# Designing an antibody Fv against a YdhG-like protein

The target is a YdhG-like domain-containing protein from Flavobacteriaceae: MEHETITNPLYIDVALRRMIKKHLPHLQIRKDDSSGFEAAGTIPTQQGKQKVDGFYFASTVPKPNDCRLYFFPIYTDPSLFENLDPVLRKCLKGKSCFHIKKMDDSLKSSIEAMIDKGISLYKEKGLLTS

The starting Fv, numbered sequentially along each chain: VH: QVQLQQSGAELMKPGASVKISCKATGYISPGSIIEWVKQRPGHGLEWIGEILPGYGITNYNEKFKGKATFTADTSSNTAYMQLSSLTSEDSAVYYCARTDVFEDPVLKYWGQGTSVTVSS VL: DIKMTQSPSSMYASLGERVTITCKASQDKGNDLSWFQQKPGKSPKTLIYRVSNLADGVPSRFSGSGSGQDYSLTISSLEYEDMGIYYCLQTDLSTRTFGSGTKLEIK

Backbone model:
């Protein structure tokens, strides 16, 4: 099967959700429907002053012209992500939101590596079950 | 429509500490960040850092680590910045501004500013 | 850390003129360039976000452009209410950096 560049935001969203779901059951999925997608850690903790059943990890939102990946580990610990792949780094808008307009195999691999690093970070912080 | 109301002007002596408040009214989401910005005459705007109370996160400009400390009281929707070991270089107008982690634009709402004057 | 250099530092322009203010980043590492206007005695106000998007309520005579290290704010036809100081803001991973500012005065 030939490798394809994905340009449809809905198909990019499906791919991103799949990458995050690879980390079940260490993550929990709070929402996975047409209204949105959200994943969190699996250990009850404080989030600010609020008790939560898992610390927020990531969300995806398809838009007309791109798919947004909200990746919270880059916001909490930006120094761990200073050496992101340059193509992925150019997708970052603000401090935690990646605007993905097209996704080839190289970008897919870069996103997967970033997510893996986020998972390792949350494990080190005691936010994920082993 | 969010409004940010800051505490009043402060006259301080060198070596003291001051605490500036920023009260948000209107809709406040867990993604709300309060940003702090310094403006000295002739020096423009400097970003001091930010607090995201809904997630317990703070980020500081390295230049202001040890100088500024951010806290928040979520029950009153009020963020605070404490400036320690005051010197004349801390004399400025300090703004709070609001960003939402999940929305555009950054620094969408601004407080009215708090003047801090440090004199011998 | 990214340094943001604005040009010019100050300028005079006539009503109806096209005005361009530039911001240059010391490195191509920023990920969100915004523009702010500060009128005399007032708090800053957001004009442009993510390089070229107008904030709500901002007149269409304002536009932003640029990429990499070079960005511009343009006022297509200057109006009296546009007098003030303009700042760019670049967001990097951990920090936000304001440009040095451009004072715009109108004759």
């Amino acid at each position: 099967m030939e490798h394809e560049t994905i340009t449809n935001p809905l198909y990019i969203d499906v791919a991103l959700r799949r990458m995050i779901k690879k980390h079940l059951p260490h993550l929990q999925i709070r929402k996975d429907d047409s209204s949105g997608f959200e994943a969190a850690g699996t250990i009850p903790t404080q989030q600010g002053k609020q008790k939560v059943d898992g610390f927020y990890f990531a969300s995806t939102v398809p838009k007309p012209n791109d798919c947004r990946l909200y990746f919270f580990p880059i916001y909490t610990d930006p120094s761990l992500f200073e050496n992101l792949d340059p193509v992925l780094r150019k997708c970052l808008k603000g401090k935690s939101c990646f605007h993905i307009k097209k996704m080839d195999d190289s970008l897919k691999s870069s996103i997967e590596a970033m997510i893996d690093k986020g998972i390792s970070l949350y494990k080190e912080k005691g936010l994920l079950t082993s | 429509q969010v409004q940010l109301q800051q505490s009043g002007a402060e006259l301080m002596k060198p070596g003291a500490s001051v605490k500036i408040s920023c009260k948000a009214t209107g809709y406040i989401s867990p993604g709300s960040i309060i940003e702090w910005v310094k403006q000295r005459p002739g020096h423009g705007l400097e970003w001091i850092g930010e607090i995201l109370p809904g997630y317990g996160i703070t980020n500081y400009n390295e230049k202001f680590k040890g100088k500024a400390t951010f806290t928040a009281d979520t029950s009153s929707n009020t963020a605070y910045m404490q400036l320690s070991s005051l010197t004349s270089e801390d004399s400025a107008v300090y703004y709070c501004a609001r960003t939402d982690v999940f929305e555009d634009p950054v620094l969408k709402y601004w407080g009215q500013g708090t003047s801090v004057t440090v004199s011998s | 850390d990214i340094k943001m250099t604005q040009s010019p530092s100050s300028m005079y322009a006539s009503l109806g003129e096209r005005v361009t203010i530039t911001c240059k980043a010391s490195q191509d590492k920023g990920n969100d360039l915004s523009w702010f206007q500060q009128k005399p005695g007032k708090s800053p106000k957001t004009l442009i976000y993510r390089v070229s998007n107008l904030a709500d309520g901002v007149p269409s005579r304002f536009s932003g452009s640029g990429s990499g290290q070079d960005y511009s704010l343009t006022i297509s036809s200057l109006e009296y209410e546009d007098m003030g100081i303009y700042y760019c803001l670049q967001t990097d991973l951990s920090t936000r950096t304001f440009g040095s500012g451009t004072k715009l005065e109108i004759k």

All structures and binding effects here are computed, not measured.

## Design 1

Where does VL G30Y belong: stronger binder, weaker binder, or no change?

Prediction: no real change. In CDR-L1, Gly30 only grazes target Arg89, whereas tyrosine packs against it. But VL Asn31 loses its hold on target Leu92 and Gly94, so the effects may cancel. The starting Fv remains the baseline.

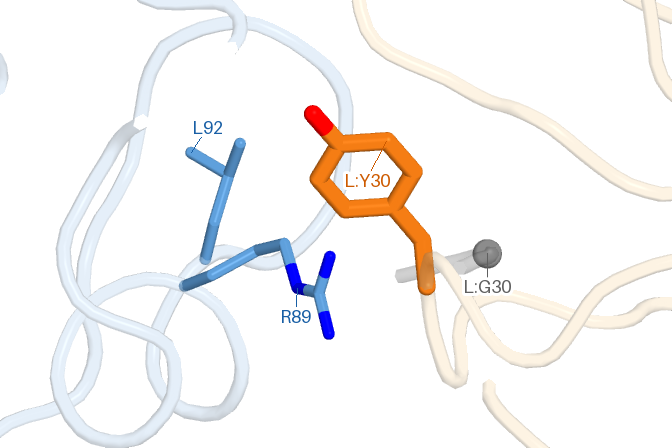
VL G30Y near target Arg89 and Leu92, with the old side chain gray, the new orange and the target blue. In every panel, a dashed line is a polar contact in that particular model; the discussion ignores those that don't recur across predictions.

## Design 2

Which binds more tightly, the baseline or VH E50M + VH L52W + VL K29W?

Prediction: the baseline, by far. The variant has no reliable pose. In the baseline, VH Glu50 hydrogen-bonds to target Tyr75 and pairs with Lys95, while VH Leu52 rests on target Phe72 and Tyr75. Lost charge or added bulk could be responsible.

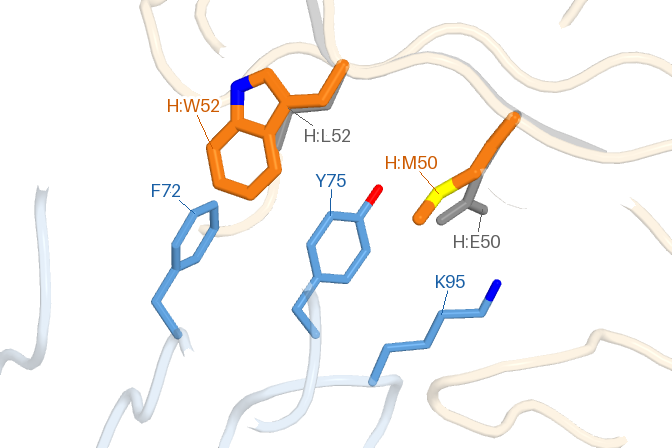
VH E50M + L52W, overlaid on the earlier pose, with target Phe72, Tyr75 and Lys95.

## Design 3

Does VH I33L + VH G56D + VL G30V gain or lose affinity?

Prediction: neither, so the baseline stays. VH Leu33 loosens the packing that isoleucine made on target Tyr75, while VH Asp56 settles against target Gly48. VL Val30, like glycine, only skims target Arg89.

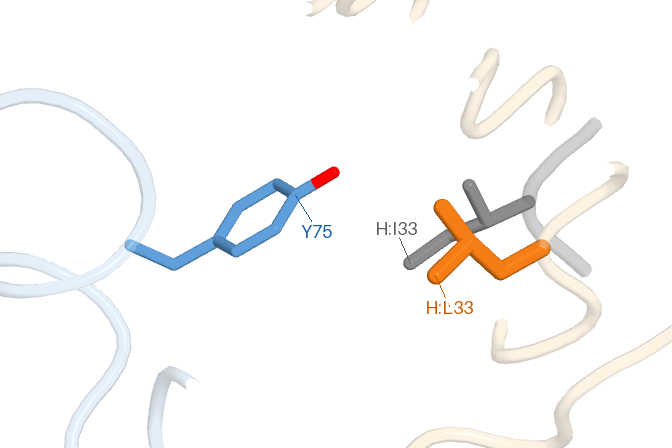
VH I33L beside target Tyr75.

## Design 4

What is VH P53E likely to do to binding?

Prediction: diminish it greatly, leaving no dependable pose. Pro53 hardly reaches target Gly48, so lost contacts explain little. Its rigid ring may instead shape CDR-H2, whose neighboring residues grip target Phe72 and Tyr75.

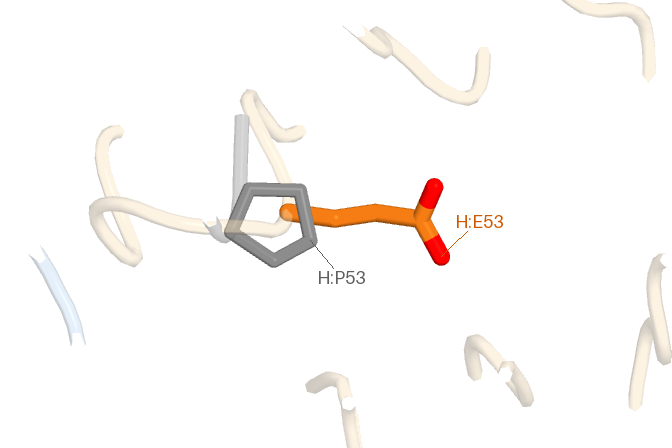
VH P53E, with no target residue close enough to draw.

## Design 5

Would you judge that VH P53Y makes a better or a worse binder?

Prediction: a much worse binder, again without a settled pose. An acid and an aromatic both fare badly here, suggesting that the loop needs proline's backbone constraint or its compactness.

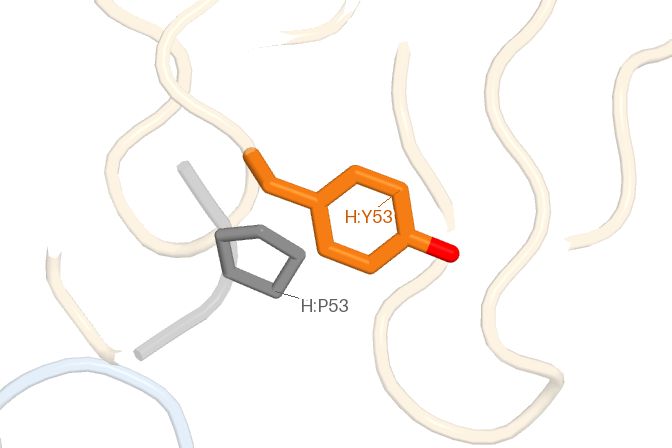
VH P53Y, with no target residue within drawing range.

## Design 6

Is VH G56A + VL N31K + VL S94Y stronger, weaker, or unchanged?

Prediction: far weaker, with no trustworthy pose. VL Asn31 had hydrogen-bonded to the backbone of target Gly94, and lysine there would face a lysine-rich loop. Tyrosine at VL 94 might crowd target Pro78, where serine fitted. Neither explanation is tested alone.

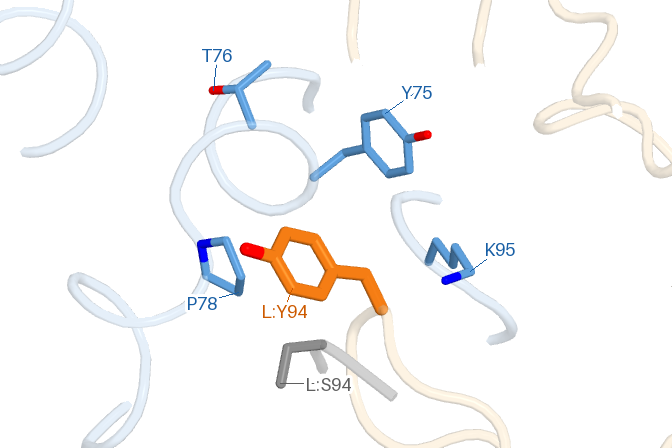
VL S94Y with target Tyr75, Thr76, Pro78 and Lys95.

## Design 7

Which holds the target more tightly, VH I33P + VH Y55M + VL S94V or the baseline?

Prediction: the baseline, by a wide margin. The variant's placement is uncertain. Methionine removes the VH Tyr55 ring that lay against target Gln47, Phe55, Tyr56 and Phe72, and proline may distort CDR-H1 beside target Tyr75.

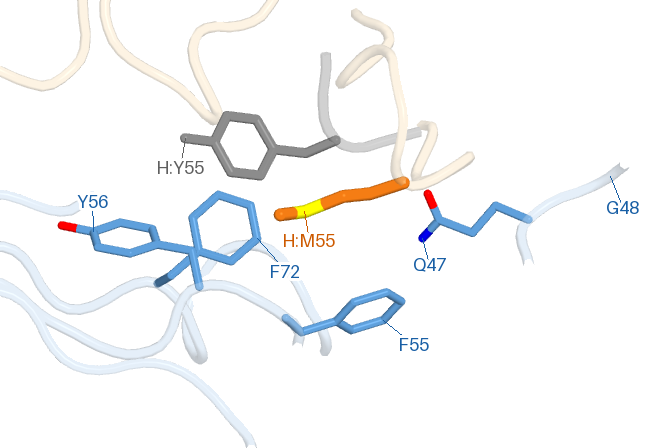
VH Y55M among target Gln47, Gly48, Phe55, Tyr56 and Phe72.

## Design 8

Is affinity gained or lost with VH P53V + VL G30P + VL L93W?

Prediction: much is lost, and no clear pose emerges. VL Leu93 had nestled against target Ile74, Glu82 and Arg89, where tryptophan may be too large. Replacing VH Pro53 could also suffice, given Designs 4 and 5.

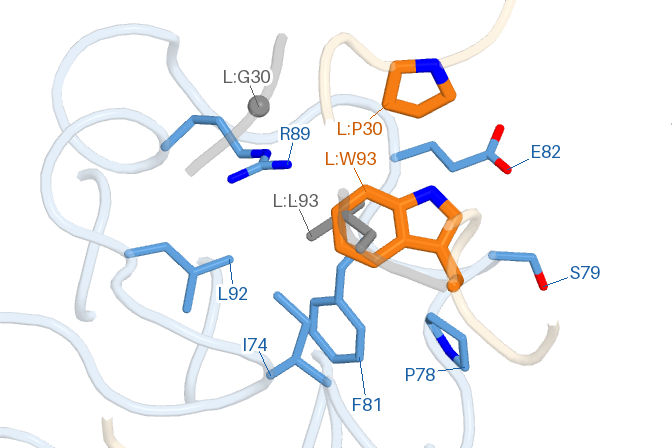
VL L93W + G30P near target Ile74, Pro78, Glu82 and Arg89.

## Design 9

What should we expect VL D92Y to do to binding?

Prediction: enhance it, making this the new baseline. In CDR-L3, Asp92 formed a salt bridge with target Arg89, whereas tyrosine packs on both Arg89 and Glu82. A broad ring may suit these long side chains better than an exposed charge does. The pose also shifts: VH Val101 gains packing on target Tyr75 and a backbone hydrogen bond with Lys95, while VL Asn31 lets go.

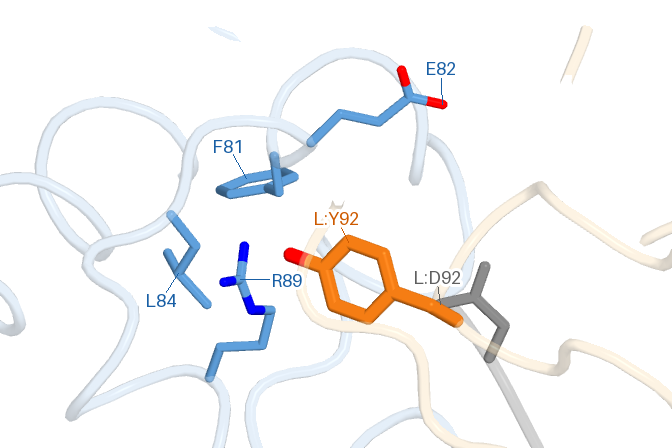
VL D92Y with target Phe81, Glu82, Leu84 and Arg89.

## Design 10

Does VH Y55P + VL R50S + VL Y92L make a better or a worse binder?

Prediction: a far worse one. In a shifted pose, VH Pro55 touches target Phe55 but gives up tyrosine's packing on target Gln47, Tyr56 and Phe72. VL Ser50 loses arginine's hydrogen bonds to the target backbone at Leu92 and Gly94, and VL Leu92 makes no lasting contact. All three smaller side chains seem to lack reach.

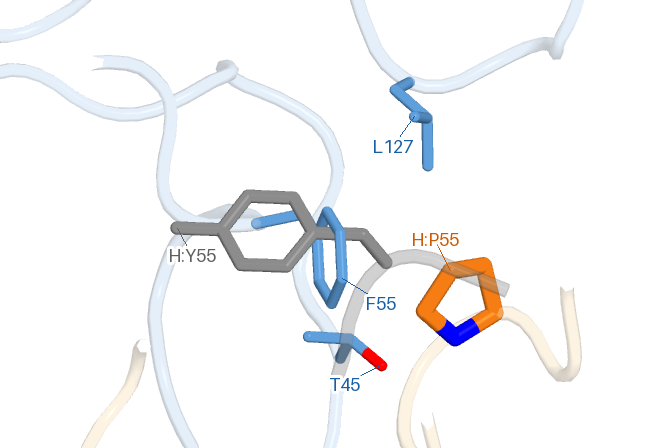
VH Y55P near target Thr45, Phe55 and Leu127, with the old binder overlaid on the new pose.

## Design 11

How would you sort VH I33P + VL R50G + VL Y92G: stronger, weaker, or no change?

Prediction: much weaker, with no credible pose. The glycines strip away side chains that held target Glu82, Arg89 and the backbone around Gly94. Proline replaces VH Ile33, which packed on target Tyr75 and Lys95. Any of these losses could matter.

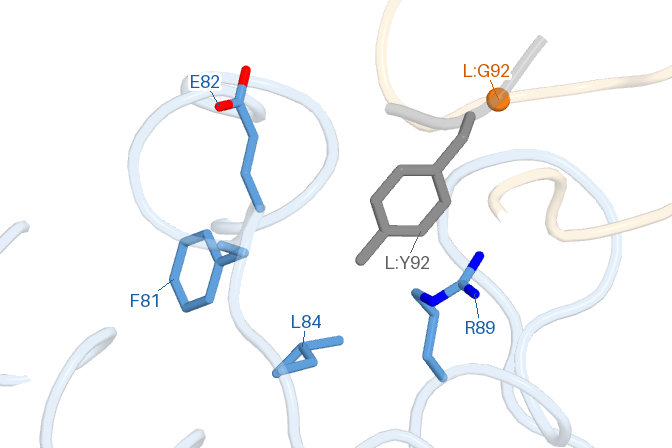
VL Y92G with target Phe81, Glu82, Leu84 and Arg89.

## Design 12

Which binds more tightly, the baseline or VH Y55F + VL K29I + VL G30Y?

Prediction: the variant, which becomes the baseline. VH Phe55 keeps tyrosine's packing, so the hydroxyl looks dispensable. VL Ile29 drops lysine's bonds to target Glu82 and Arg89, but VL Tyr30 takes over, hydrogen-bonding to the former's backbone and packing on the latter. VL Asp32 also pairs with target Lys95. G30Y alone was neutral in the starting Fv, so no single swap can claim the gain.

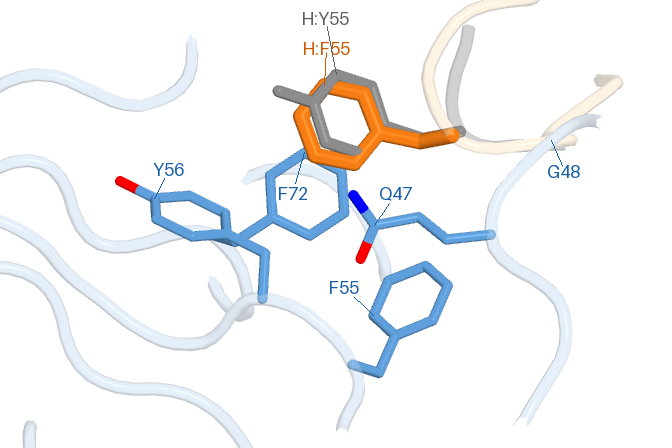
VH Y55F among target Gln47, Gly48, Phe55, Tyr56 and Phe72.

## Design 13

Does VH L52K + V101E + E103T gain or lose affinity?

Prediction: it loses heavily and has no well-defined pose. VH Leu52 and Val101 both packed on target Tyr75, with Leu52 also on Phe72. Burying charges against these rings is probably costly. VH Glu103 had only brushed target Gly94.

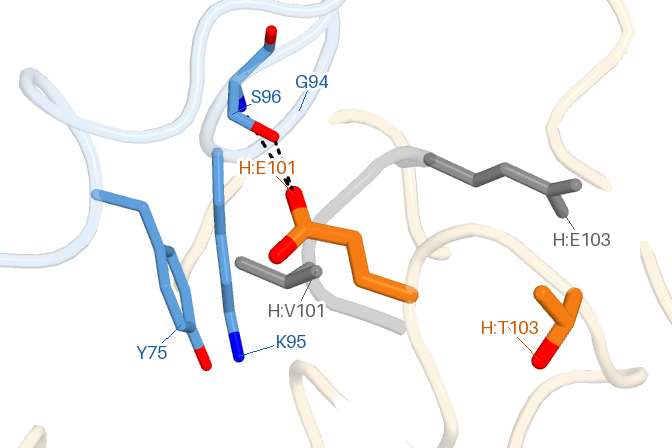
VH V101E + E103T near target Tyr75, Gly94, Lys95 and Ser96.

## Design 14

What are VH E50S + VH G54D + VL R96F likely to do to binding?

Prediction: very little, and the baseline stands. Phenylalanine removes VL Arg96's positive charge from beside target Lys95, but VH Ser50 gives up the hydrogen bond to target Tyr75. Relief and loss may balance. VH 54 stays peripheral.

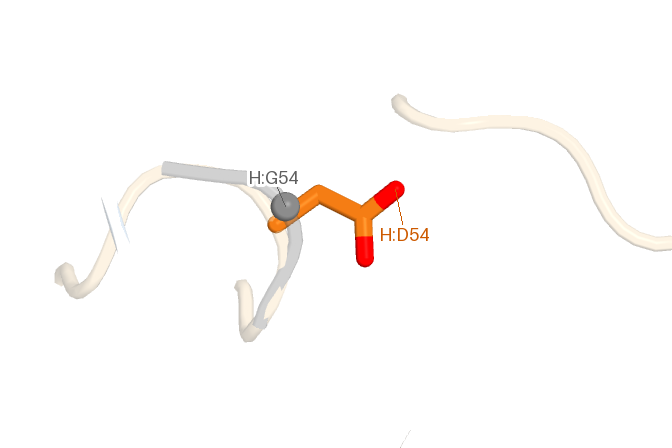
VH G54D, with no target residue near enough to show.

## Design 15

Is the binder better or worse with VH I57H + VL Y30Q + VL T91E?

Prediction: worse. VH His57 reaches target Thr76 but loses isoleucine's packing on Phe72. VL Gln30 trades a hydrogen bond to target Glu82 for one to Arg89. VL Glu91 pairs with target Lys95 as VL Asp32 releases it, so that salt bridge may add little.

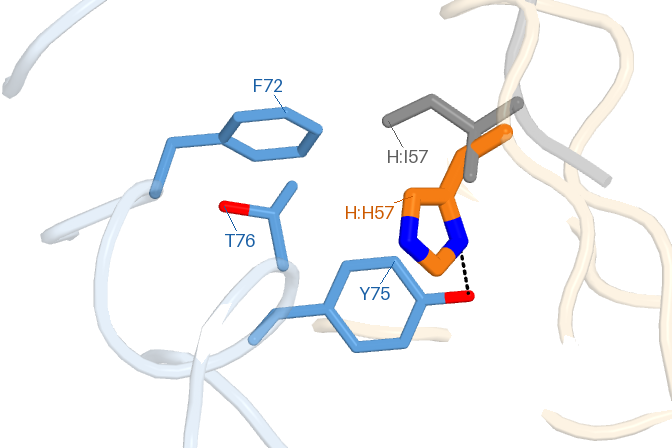
VH I57H with target Phe72, Tyr75 and Thr76.

## Design 16

Where does VH N59G belong: stronger, weaker, or no change?

Prediction: far weaker. Asn59 only skims target Tyr75, and glycine makes no steady contact. Target Lys95 switches partners from VL Asp32 and Thr91 to VH Glu35 and Glu50, and VL Tyr30 loses its hydrogen bond. These changes hardly explain so large a drop; glycine may loosen the CDR-H2 region.

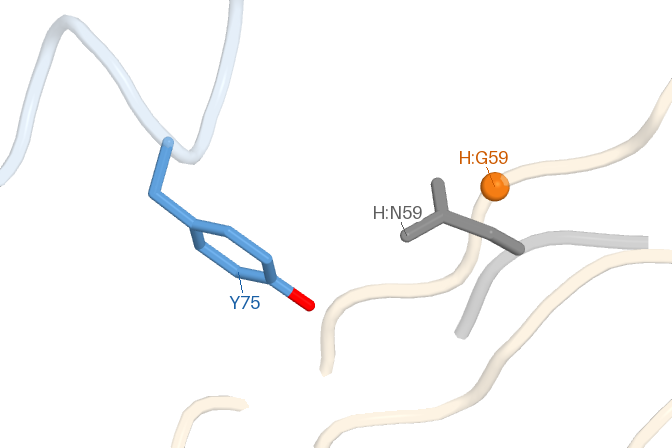
VH N59G beside target Tyr75.

## Design 17

Which binds more tightly, VH D104E + VL S94G + VL R96E or the baseline?

Prediction: the variant, which is carried forward. VL Glu96 turns a like-charge encounter with target Lys95 into a salt bridge, and VH Glu35 and Glu50 join in. The longer VH Glu104 keeps target Lys93 and reaches His99, though it drops aspartate's hydrogen bond to Gly94. VL 94 remains a marginal contact. The charge reversal is a plausible cause, but it is not tested alone.

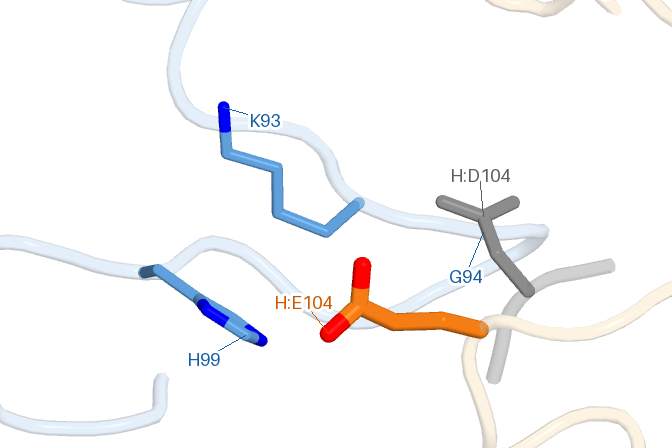
VH D104E with target Lys93, Gly94 and His99.

## What this target wants

Design 17 is the best overall, with a confidently modeled interface and far stronger predicted binding than the start. It carries VH Y55F + D104E and VL K29I + G30Y + D92Y + S94G + R96E.

Its sequence: VH: QVQLQQSGAELMKPGASVKISCKATGYISPGSIIEWVKQRPGHGLEWIGEILPGFGITNYNEKFKGKATFTADTSSNTAYMQLSSLTSEDSAVYYCARTDVFEEPVLKYWGQGTSVTVSS VL: DIKMTQSPSSMYASLGERVTITCKASQDIYNDLSWFQQKPGKSPKTLIYRVSNLADGVPSRFSGSGSGQDYSLTISSLEYEDMGIYYCLQTYLGTETFGSGTKLEIK

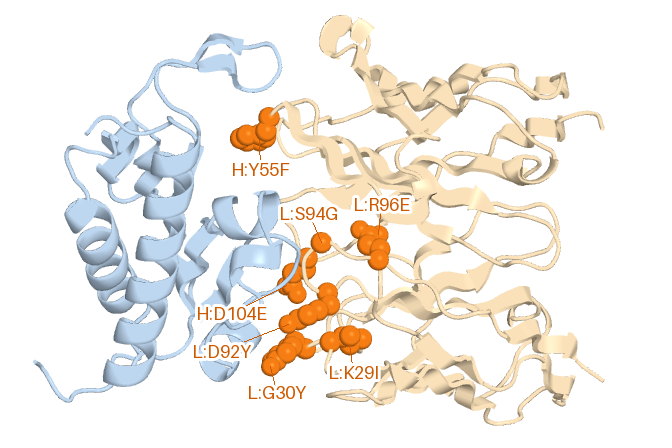
The final complex, with the target pale blue, the binder pale orange and the changed side chains as orange spheres.

The predictions favor nonpolar cover for the target's aromatic patch. VH Ile33, Leu52, Ile57 and Val101 surround target Tyr75, the last three also touching Phe72, while rings at VH 55 and 102 meet target Tyr56 and Phe72.

Around target Lys95 they favor acids: VH Glu35, VH Glu50 and VL Glu96. Along target Glu82 and Arg89 they favor broad packing, with tyrosines at VL 30 and 92 on Arg89 and VL Leu93 on Glu82. Of the retained swaps, only D92Y shows a predicted gain by itself.

The predictions argue most directly against replacing VH Pro53 or putting glycine at VH 59, although both positions scarcely touch the target. Combined swaps also caution against charges on the aromatic patch, proline at VH 33, and losing the rings at VH 55 or VL 92.